Reshaping an antibody against an endonuclease

The surface we are looking at belongs to an endonuclease. Our binder, an antibody Fv, covers a helix bearing hydrophobic side chains, a loop rich in lysine and arginine, and the end of another helix, where an arginine sits.

The target sequence is: MPWMQFKPSPVPYVIQHKYKPDFKVSTLQPCGSTKNLLVEVKGYFQEASEASKYIWVREALPPDTELVFIFERPNTACHWLSKRKDGTKQSMAEWAERNGFRWFTLETFKESFPNE

The starting antibody is: VH: EVKLHQSGAELVNPGASVKISCKAPGYSFSRAKMEWVKQRPGHGLEWIGEITNVNVYINYNEKFKDKATFTADTSSNTAYMQLSSLTSDDSAVYYCAKGLFGYWGQGTTVTVSS VL: DIELTQSPSSMYASLGERVTITCKASQDIYDNVNWFQQKPGKSPKTLIYHDKNLYDGVPSRFSGSGSGQDYSLIISSLEFEDMGIYYCLQGASDELTFGGGTKLELK

A model of the two together, with the target as the first chain:
Amino acid sequence: MPWMQFKPSPVPYVIQHKYKPDFKVSTLQPCGSTKNLLVEVKGYFQEASEASKYIWVREALPPDTELVFIFERPNTACHWLSKRKDGTKQSMAEWAERNGFRWFTLETFKESFPNE
Amino acid sequence: EVKLHQSGAELVNPGASVKISCKAPGYSFSRAKMEWVKQRPGHGLEWIGEITNVNVYINYNEKFKDKATFTADTSSNTAYMQLSSLTSDDSAVYYCAKGLFGYWGQGTTVTVSS
Amino acid sequence: DIELTQSPSSMYASLGERVTITCKASQDIYDNVNWFQQKPGKSPKTLIYHDKNLYDGVPSRFSGSGSGQDYSLIISSLEFEDMGIYYCLQGASDELTFGGGTKLELK
Repeated sequence: MPWMQFKPSPVPYVIQHKYKPDFKVSTLQPCGSTKNLLVEVKGYFQEASEASKYIWVREALPPDTELVFIFERPNTACHWLSKRKDGTKQSMAEWAERNGFRWFTLETFKESFPNE
Repeated sequence: EVKLHQSGAELVNPGASVKISCKAPGYSFSRAKMEWVKQRPGHGLEWIGEITNVNVYINYNEKFKDKATFTADTSSNTAYMQLSSLTSDDSAVYYCAKGLFGYWGQGTTVTVSS
Repeated sequence: DIELTQSPSSMYASLGERVTITCKASQDIYDNVNWFQQKPGKSPKTLIYHDKNLYDGVPSRFSGSGSGQDYSLIISSLEFEDMGIYYCLQGASDELTFGGGTKLELK
């Protein structure tokens, strides 16, 4: 019965994926809402699919939540990328900036959020 | 759900400029990257370039760096591409995309009159 | 910049047939390949990102394979709805490039 009732309107479905950050920082705003900062500490990504995971995580975040990175060595080359015309590879910090992520070292993070 | 809504079709004279908008509501605090793509009939897809929505990083395909100018307005969640000095080669459908090209705008047709 | 050579430029295939579309890069791209389908009059639709990751809602008959410079999109059993134009894209460098496209038509 190929035309049976089971085909009403198409129903979108979502396979739920969970992301657990290393840290969460929450700030109460003057309007009473909460702003959330999800913090991921990384030295490098193992492969392209790990980098894309963080882009997808950001796409799924609510508007009051931001994902940021703390890089142990921000100048580390992204080994999963090709060389640029000047013969260098994009660094972890450059990758973050190109993809719209704020990034810190541990020291600059402490300076930006001194009461954590 | 992310929906990218582009401005409407344009019919323009050679030598003029056009500004295409791409609105993506729902990503305040997101600094997500927007991609721009050109499609001419019979020429497939060409990457024009990318911008972060806070104008922190802009990267043009070398072929288009004297043709296209990207801006973004985070308060309205809208990205813009201006095309200058239009010629018949600029007649195409232009797309915005984001999220590793997972979300595409509906396209904006630009027709440069001969 | 990195050139992508996509093959074939067009092809005919039968329902149920296994279809393979190839994308060859001019240098290593480290699995940074996306695959797209475009139907007439529609925006492109992402099928696969970063070589092997199926985008949500894409049928499992689609898969990606390859490494280094050589990548393929595979349709394990062609269905009528799979007609359209397929593109690869490399994201391994600062300047992204598309393959030339493959038009897939039913016999």

Residues are numbered sequentially along each chain, without an antibody numbering scheme. All structures here are models, and the effects on binding are computed estimates that no experiment has tested. We compare each variant with the reference, the best design up to that point.

Variant 1. We begin with heavy-chain F29Y/L100I. F29, in CDR-H1, has no stable contact with the target, while L100, in CDR-H3, rests against the target's helical S52, I55 and W56. The variant is predicted to bind about as well as the reference, which stays. I100 meets the same residues, Y29 remains unengaged, and heavy-chain T52 settles against target G100. The helical patch seems to accept either aliphatic shape.

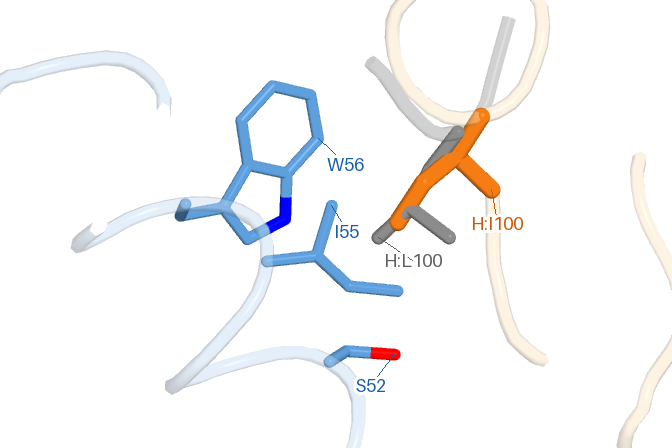
Heavy-chain L100I beside target S52, I55 and W56, with the old side chain gray, the new one orange and target residues blue. Throughout, dashed lines are the polar contacts of just the one model drawn; the text counts only contacts that most of the models share.

Variant 2. Now take light-chain Y30G/N32S, in CDR-L1. Y30 lies against the target's W80, L81 and S82 loop, and N32 hydrogen-bonds to the backbone of W80. This variant is predicted to bind worse, so we drop it. G30 only grazes W80, and S32 brushes target A48 and W80 without the hydrogen bond. The smaller residues probably cannot reach the loop well, though we cannot separate their effects.

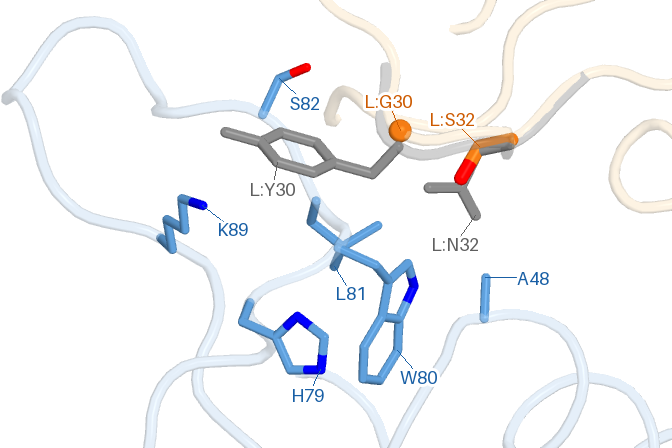
Light-chain Y30G/N32S with target A48, H79, W80, L81, S82 and K89.

Variant 3. Here heavy-chain F29E/L100I joins light-chain D94N. F29 is unengaged, L100 sits on the target helix, and D94, in CDR-L3, leans on target R84. Predicted binding is worse, and the reference stands. I100 keeps the helix contacts and E29 skims target P63. N94 retains R84 and hydrogen-bonds to target Q90, but light-chain E95 loses its salt bridge to target K85. Since L100I was tolerated earlier, the likelier costs are removing an acid beside a basic loop or putting a charge in place of a phenylalanine that may support CDR-H1.

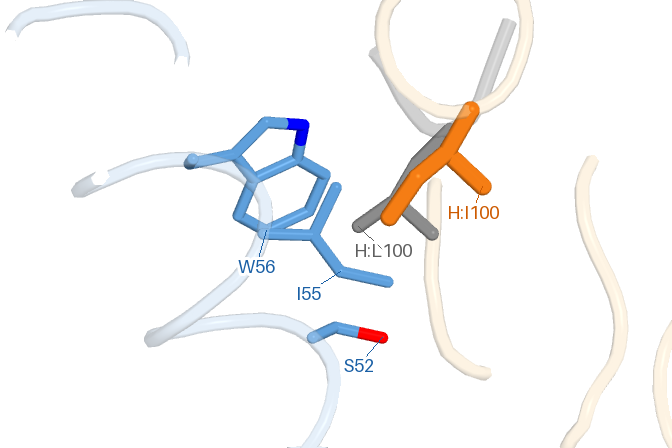
Heavy-chain L100I with target S52, I55 and W56.

Variant 4. Light-chain L96Y replaces a CDR-L3 leucine that only brushes target R98. The variant is predicted to bind better and becomes the reference. Y96 touches R98 just as lightly, so the contacts do not explain the gain. An aromatic ring can pair favorably with arginine or brace neighboring loops, but either is conjecture here.

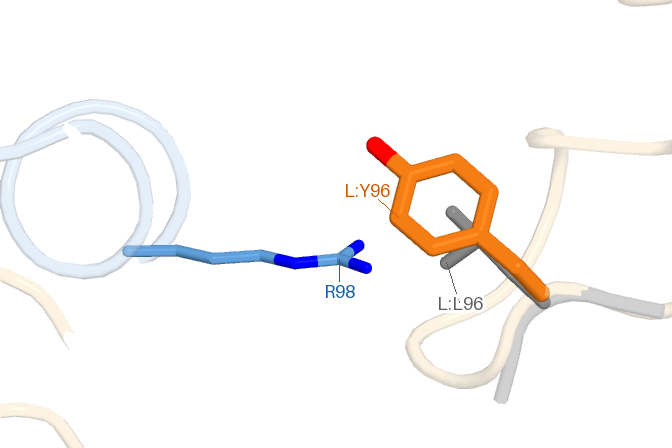
Light-chain L96Y beside target R98.

Variant 5. We turn to heavy-chain S28N/T52V. S28, in CDR-H1, grazes target E59, and T52, in CDR-H2, rests on target G100. Predicted binding hardly moves, and neither replacement is kept. N28 skims target P63 and T65, V52 lightly touches the target from E97 to G100, and heavy-chain Y103 comes against target E59. Valine is about the size of threonine, which may be why it is tolerated.

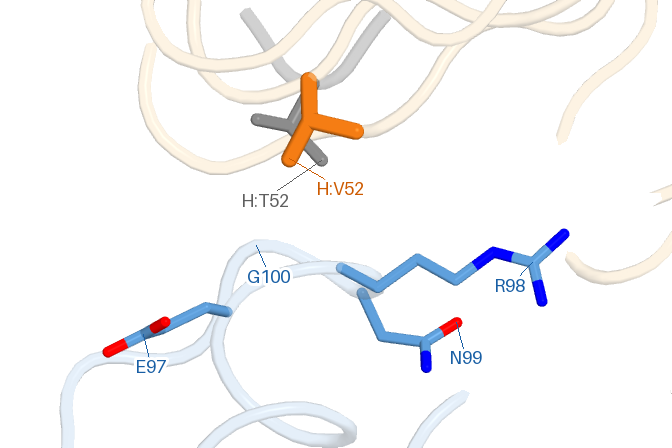
Heavy-chain T52V with target E97, R98, N99 and G100.

Variant 6. This one combines heavy-chain Y27T/T52Y with light-chain D28Y. Y27 lies on target P63, T52 on target G100, and D28 uses its backbone to hydrogen-bond to target S82. The combination is predicted to bind far worse and is set aside. Y28 preserves that bond, but T27 no longer holds P63. Y52 presses on target R58 and G100 and bonds to the G100 backbone, while heavy-chain R31 and E50 lose their packing on target R102 and R98, respectively. The bulky ring may displace its neighbors, although the lost proline contact or the light-chain replacement could also contribute.

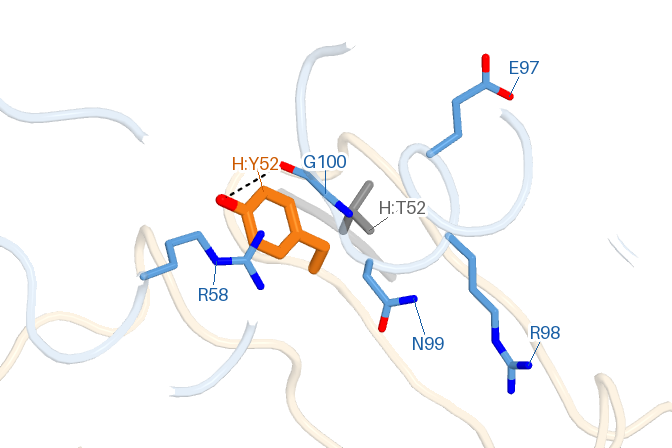
Heavy-chain T52Y with target R58, E97, R98, N99 and G100.

Variant 7. Light-chain A92S alters a CDR-L3 residue whose backbone hydrogen-bonds to the backbone of target S82. It is predicted to bind much like the reference, so alanine stays. Serine keeps that bond and adds others to the backbone and side chain of S82. Such bonds may only repay the cost of taking a hydroxyl out of water.

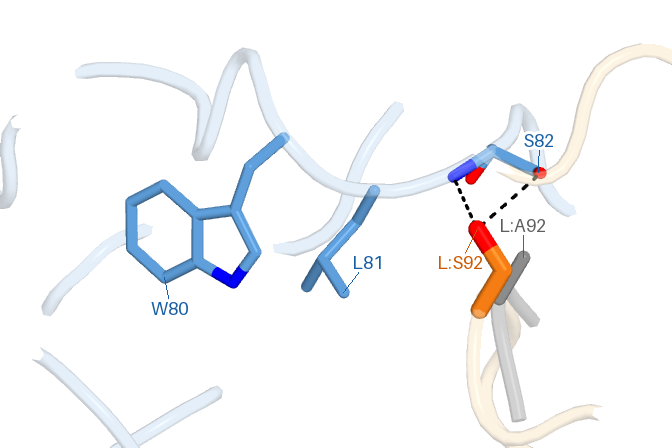
Light-chain A92S with target W80, L81 and S82.

Variant 8. Consider heavy-chain E50R/Y57F, in CDR-H2. E50 forms a salt bridge with target R98, and Y57 lies against target E97 and R98. The prediction is for far worse binding, and we discard the pair. The model cannot place this antibody reliably, so we have no new contacts to read. Turning an acid into an arginine opposite another arginine is the likely problem, but the loss of the tyrosine hydroxyl is not tested separately.

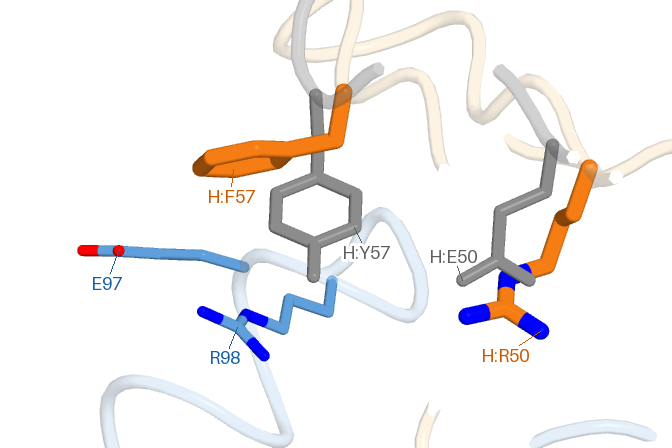
Heavy-chain E50R/Y57F with target E97 and R98.

Variant 9. Heavy-chain S28N appears alone, replacing the serine that grazes target E59. Binding is predicted to be essentially unchanged, and the reference remains. N28 only brushes target P63, apparently trading one marginal contact for another.

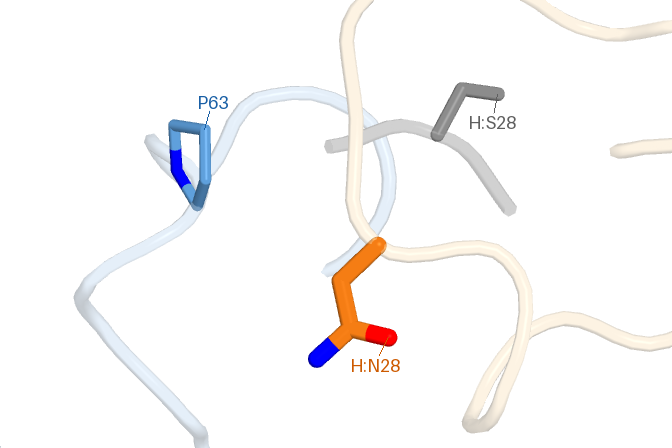
Heavy-chain S28N near target P63, with the old binder laid onto the new pose.

Variant 10. Heavy-chain T52V is paired with light-chain S93G. T52 rests on target G100, and the backbone of S93, in CDR-L3, hydrogen-bonds to target R98. Together they are predicted to bind better, and both enter the reference. Both contacts survive, while light-chain Y96 now packs against target R98 and heavy-chain K98 against target E59. Glycine may let CDR-L3 settle around the arginine. The neutral result of variant 5 hints that valine is not enough, but S93G is never tried alone.

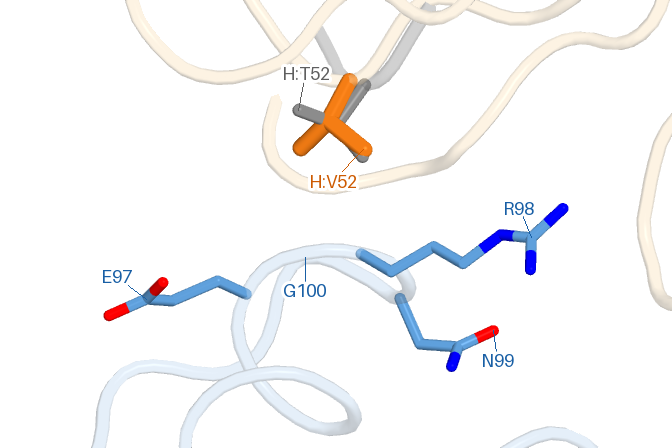
Heavy-chain T52V with target E97, R98, N99 and G100.

Variant 11. We try light-chain A92S on this reference, where A92 still pairs backbone to backbone with target S82. No real difference in binding is predicted, and we keep alanine. The extra bonds to S82 return, and heavy-chain R31 bonds to the backbone of target G100. Again, added hydrogen bonds seem to bring no net benefit.

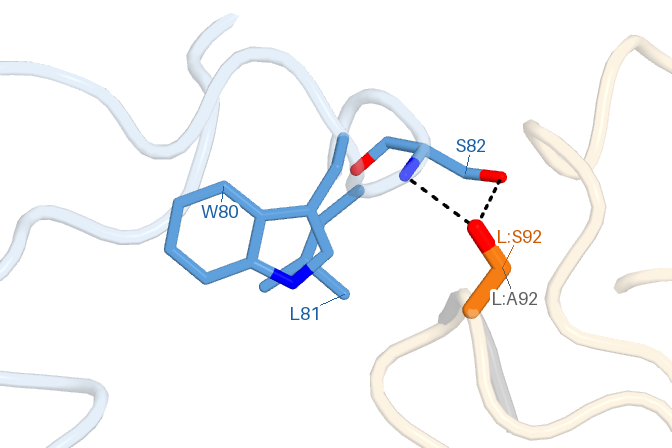
Light-chain A92S with target W80, L81 and S82.

Variant 12. Light-chain D28N removes a charge from the CDR-L1 residue whose backbone bonds to target S82. The variant is predicted to bind about equally well and is not adopted. N28 makes the same bond, which suggests that the charge matters little here.

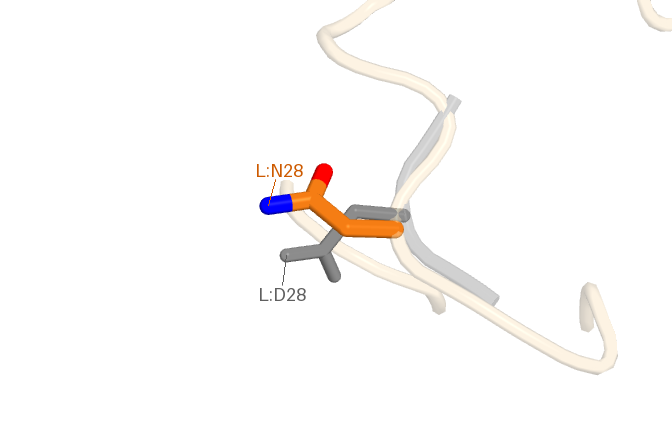
Light-chain D28N, with no target residue close enough to be drawn.

Variant 13. Next comes light-chain Y30Q/N32L. Y30 covers target W80, L81 and S82 and, in this reference, hydrogen-bonds to target K89; N32 bonds to the W80 backbone. This pair is predicted to bind far worse, leaving the reference in place. Q30 retains only W80, and L32 packs against target A48 and W80 but has no polar side chain to offer the backbone. With variant 2, this suggests that the loop needs the broad ring, the amide or both, and that bulk alone is no substitute.

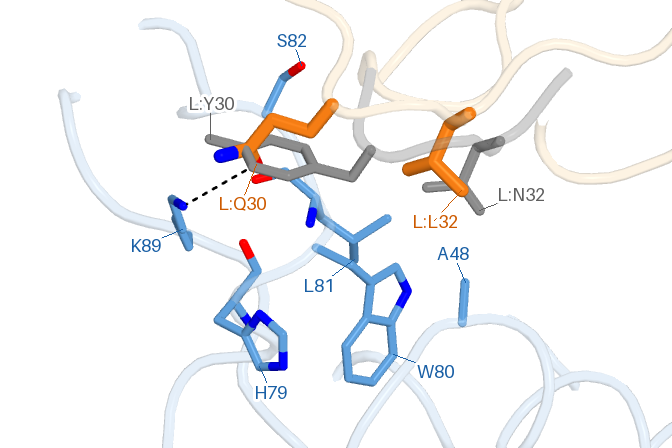
Light-chain Y30Q/N32L with target A48, H79, W80, L81, S82 and K89.

Variant 14. Heavy-chain S28N/G99A is combined with light-chain D94E. S28 has no stable contact here, and G99, in CDR-H3, grazes target W56 and E59. D94 leans on target R84 and bonds through its backbone to target R98. The variant is predicted to bind better, and all three replacements are carried forward. N28 bonds to the backbone of target R58, A99 packs against W56 and E59, and E94 keeps the old contacts while reaching the backbone of target K85. The methyl group plausibly fills a small gap, and the longer acid adds reach without losing charge. S28N was neutral on an earlier reference, but we cannot assign this gain to any one replacement.

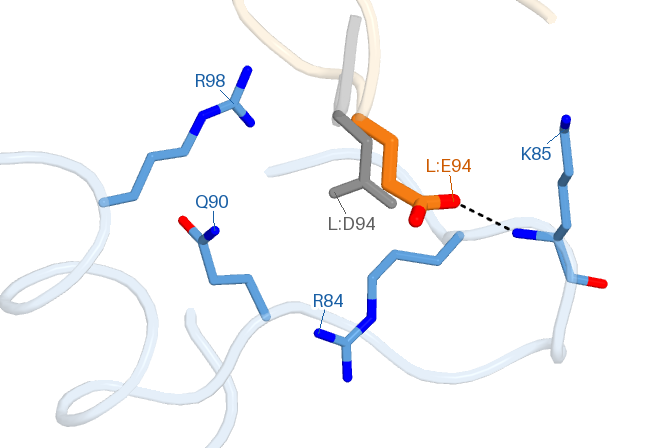
Light-chain D94E with target R84, K85, Q90 and R98.

Variant 15. Heavy-chain A32S accompanies light-chain A92S. A32, in CDR-H1, has no stable contact, and A92 makes its backbone bond to target S82. Predicted binding stays level, as does our choice of reference. S32 skims target R58 and E59, S92 adds its familiar bonds to S82, and heavy-chain R31 loses its bond to the target G100 backbone. These small changes may cancel or simply count for little.

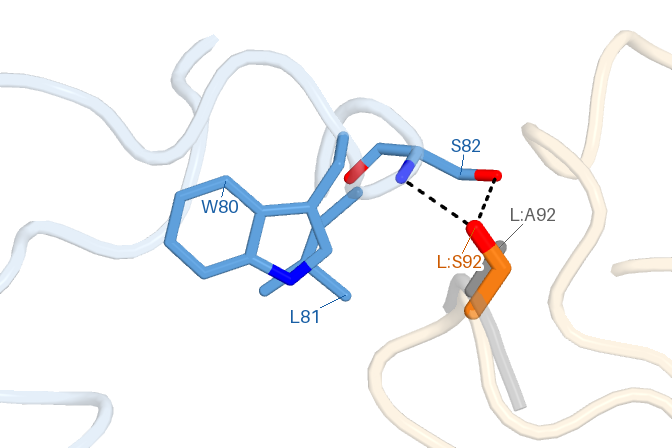
Light-chain A92S with target W80, L81 and S82.

The best design is therefore variant 14, carrying heavy-chain S28N/T52V/G99A and light-chain S93G/D94E/L96Y. It is predicted to bind far better than the starting antibody, and its interface is modeled with confidence.

Its sequence is: VH: EVKLHQSGAELVNPGASVKISCKAPGYNFSRAKMEWVKQRPGHGLEWIGEIVNVNVYINYNEKFKDKATFTADTSSNTAYMQLSSLTSDDSAVYYCAKALFGYWGQGTTVTVSS VL: DIELTQSPSSMYASLGERVTITCKASQDIYDNVNWFQQKPGKSPKTLIYHDKNLYDGVPSRFSGSGSGQDYSLIISSLEFEDMGIYYCLQGAGEEYTFGGGTKLELK

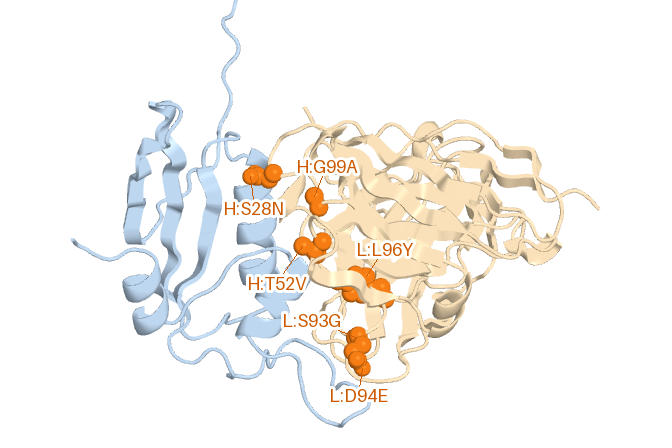
The whole final complex, with the target pale blue, the binder pale orange and side chains that differ from the start as orange spheres.

So what does this target want? Around target R98, the predictions favor an acid at heavy-chain 50, tyrosines at heavy-chain 57 and light-chain 96, and backbone hydrogen bonds from light-chain 93 and 94. Along the target helix, they favor aliphatic packing on S52, I55 and W56 from leucine or isoleucine at heavy-chain 100, with heavy-chain K98 salt-bridged to target E59 throughout the best design's interface model. On the target loop from W80 to K85, they favor keeping light-chain Y30 and N32 and an acid at light-chain 94. Heavy-chain N28, V52 and A99 and light-chain G93 and E94 are supported only as parts of combinations.

The predictions argue against reversing the charge that faces target R98, replacing light-chain Y30 and N32 together, and combining a bulky residue at heavy-chain 52 with the loss of heavy-chain Y27. Extra hydrogen bonds to target S82 bring no predicted gain. Overall, the models favor modest changes in shape around the existing charged and aromatic contacts.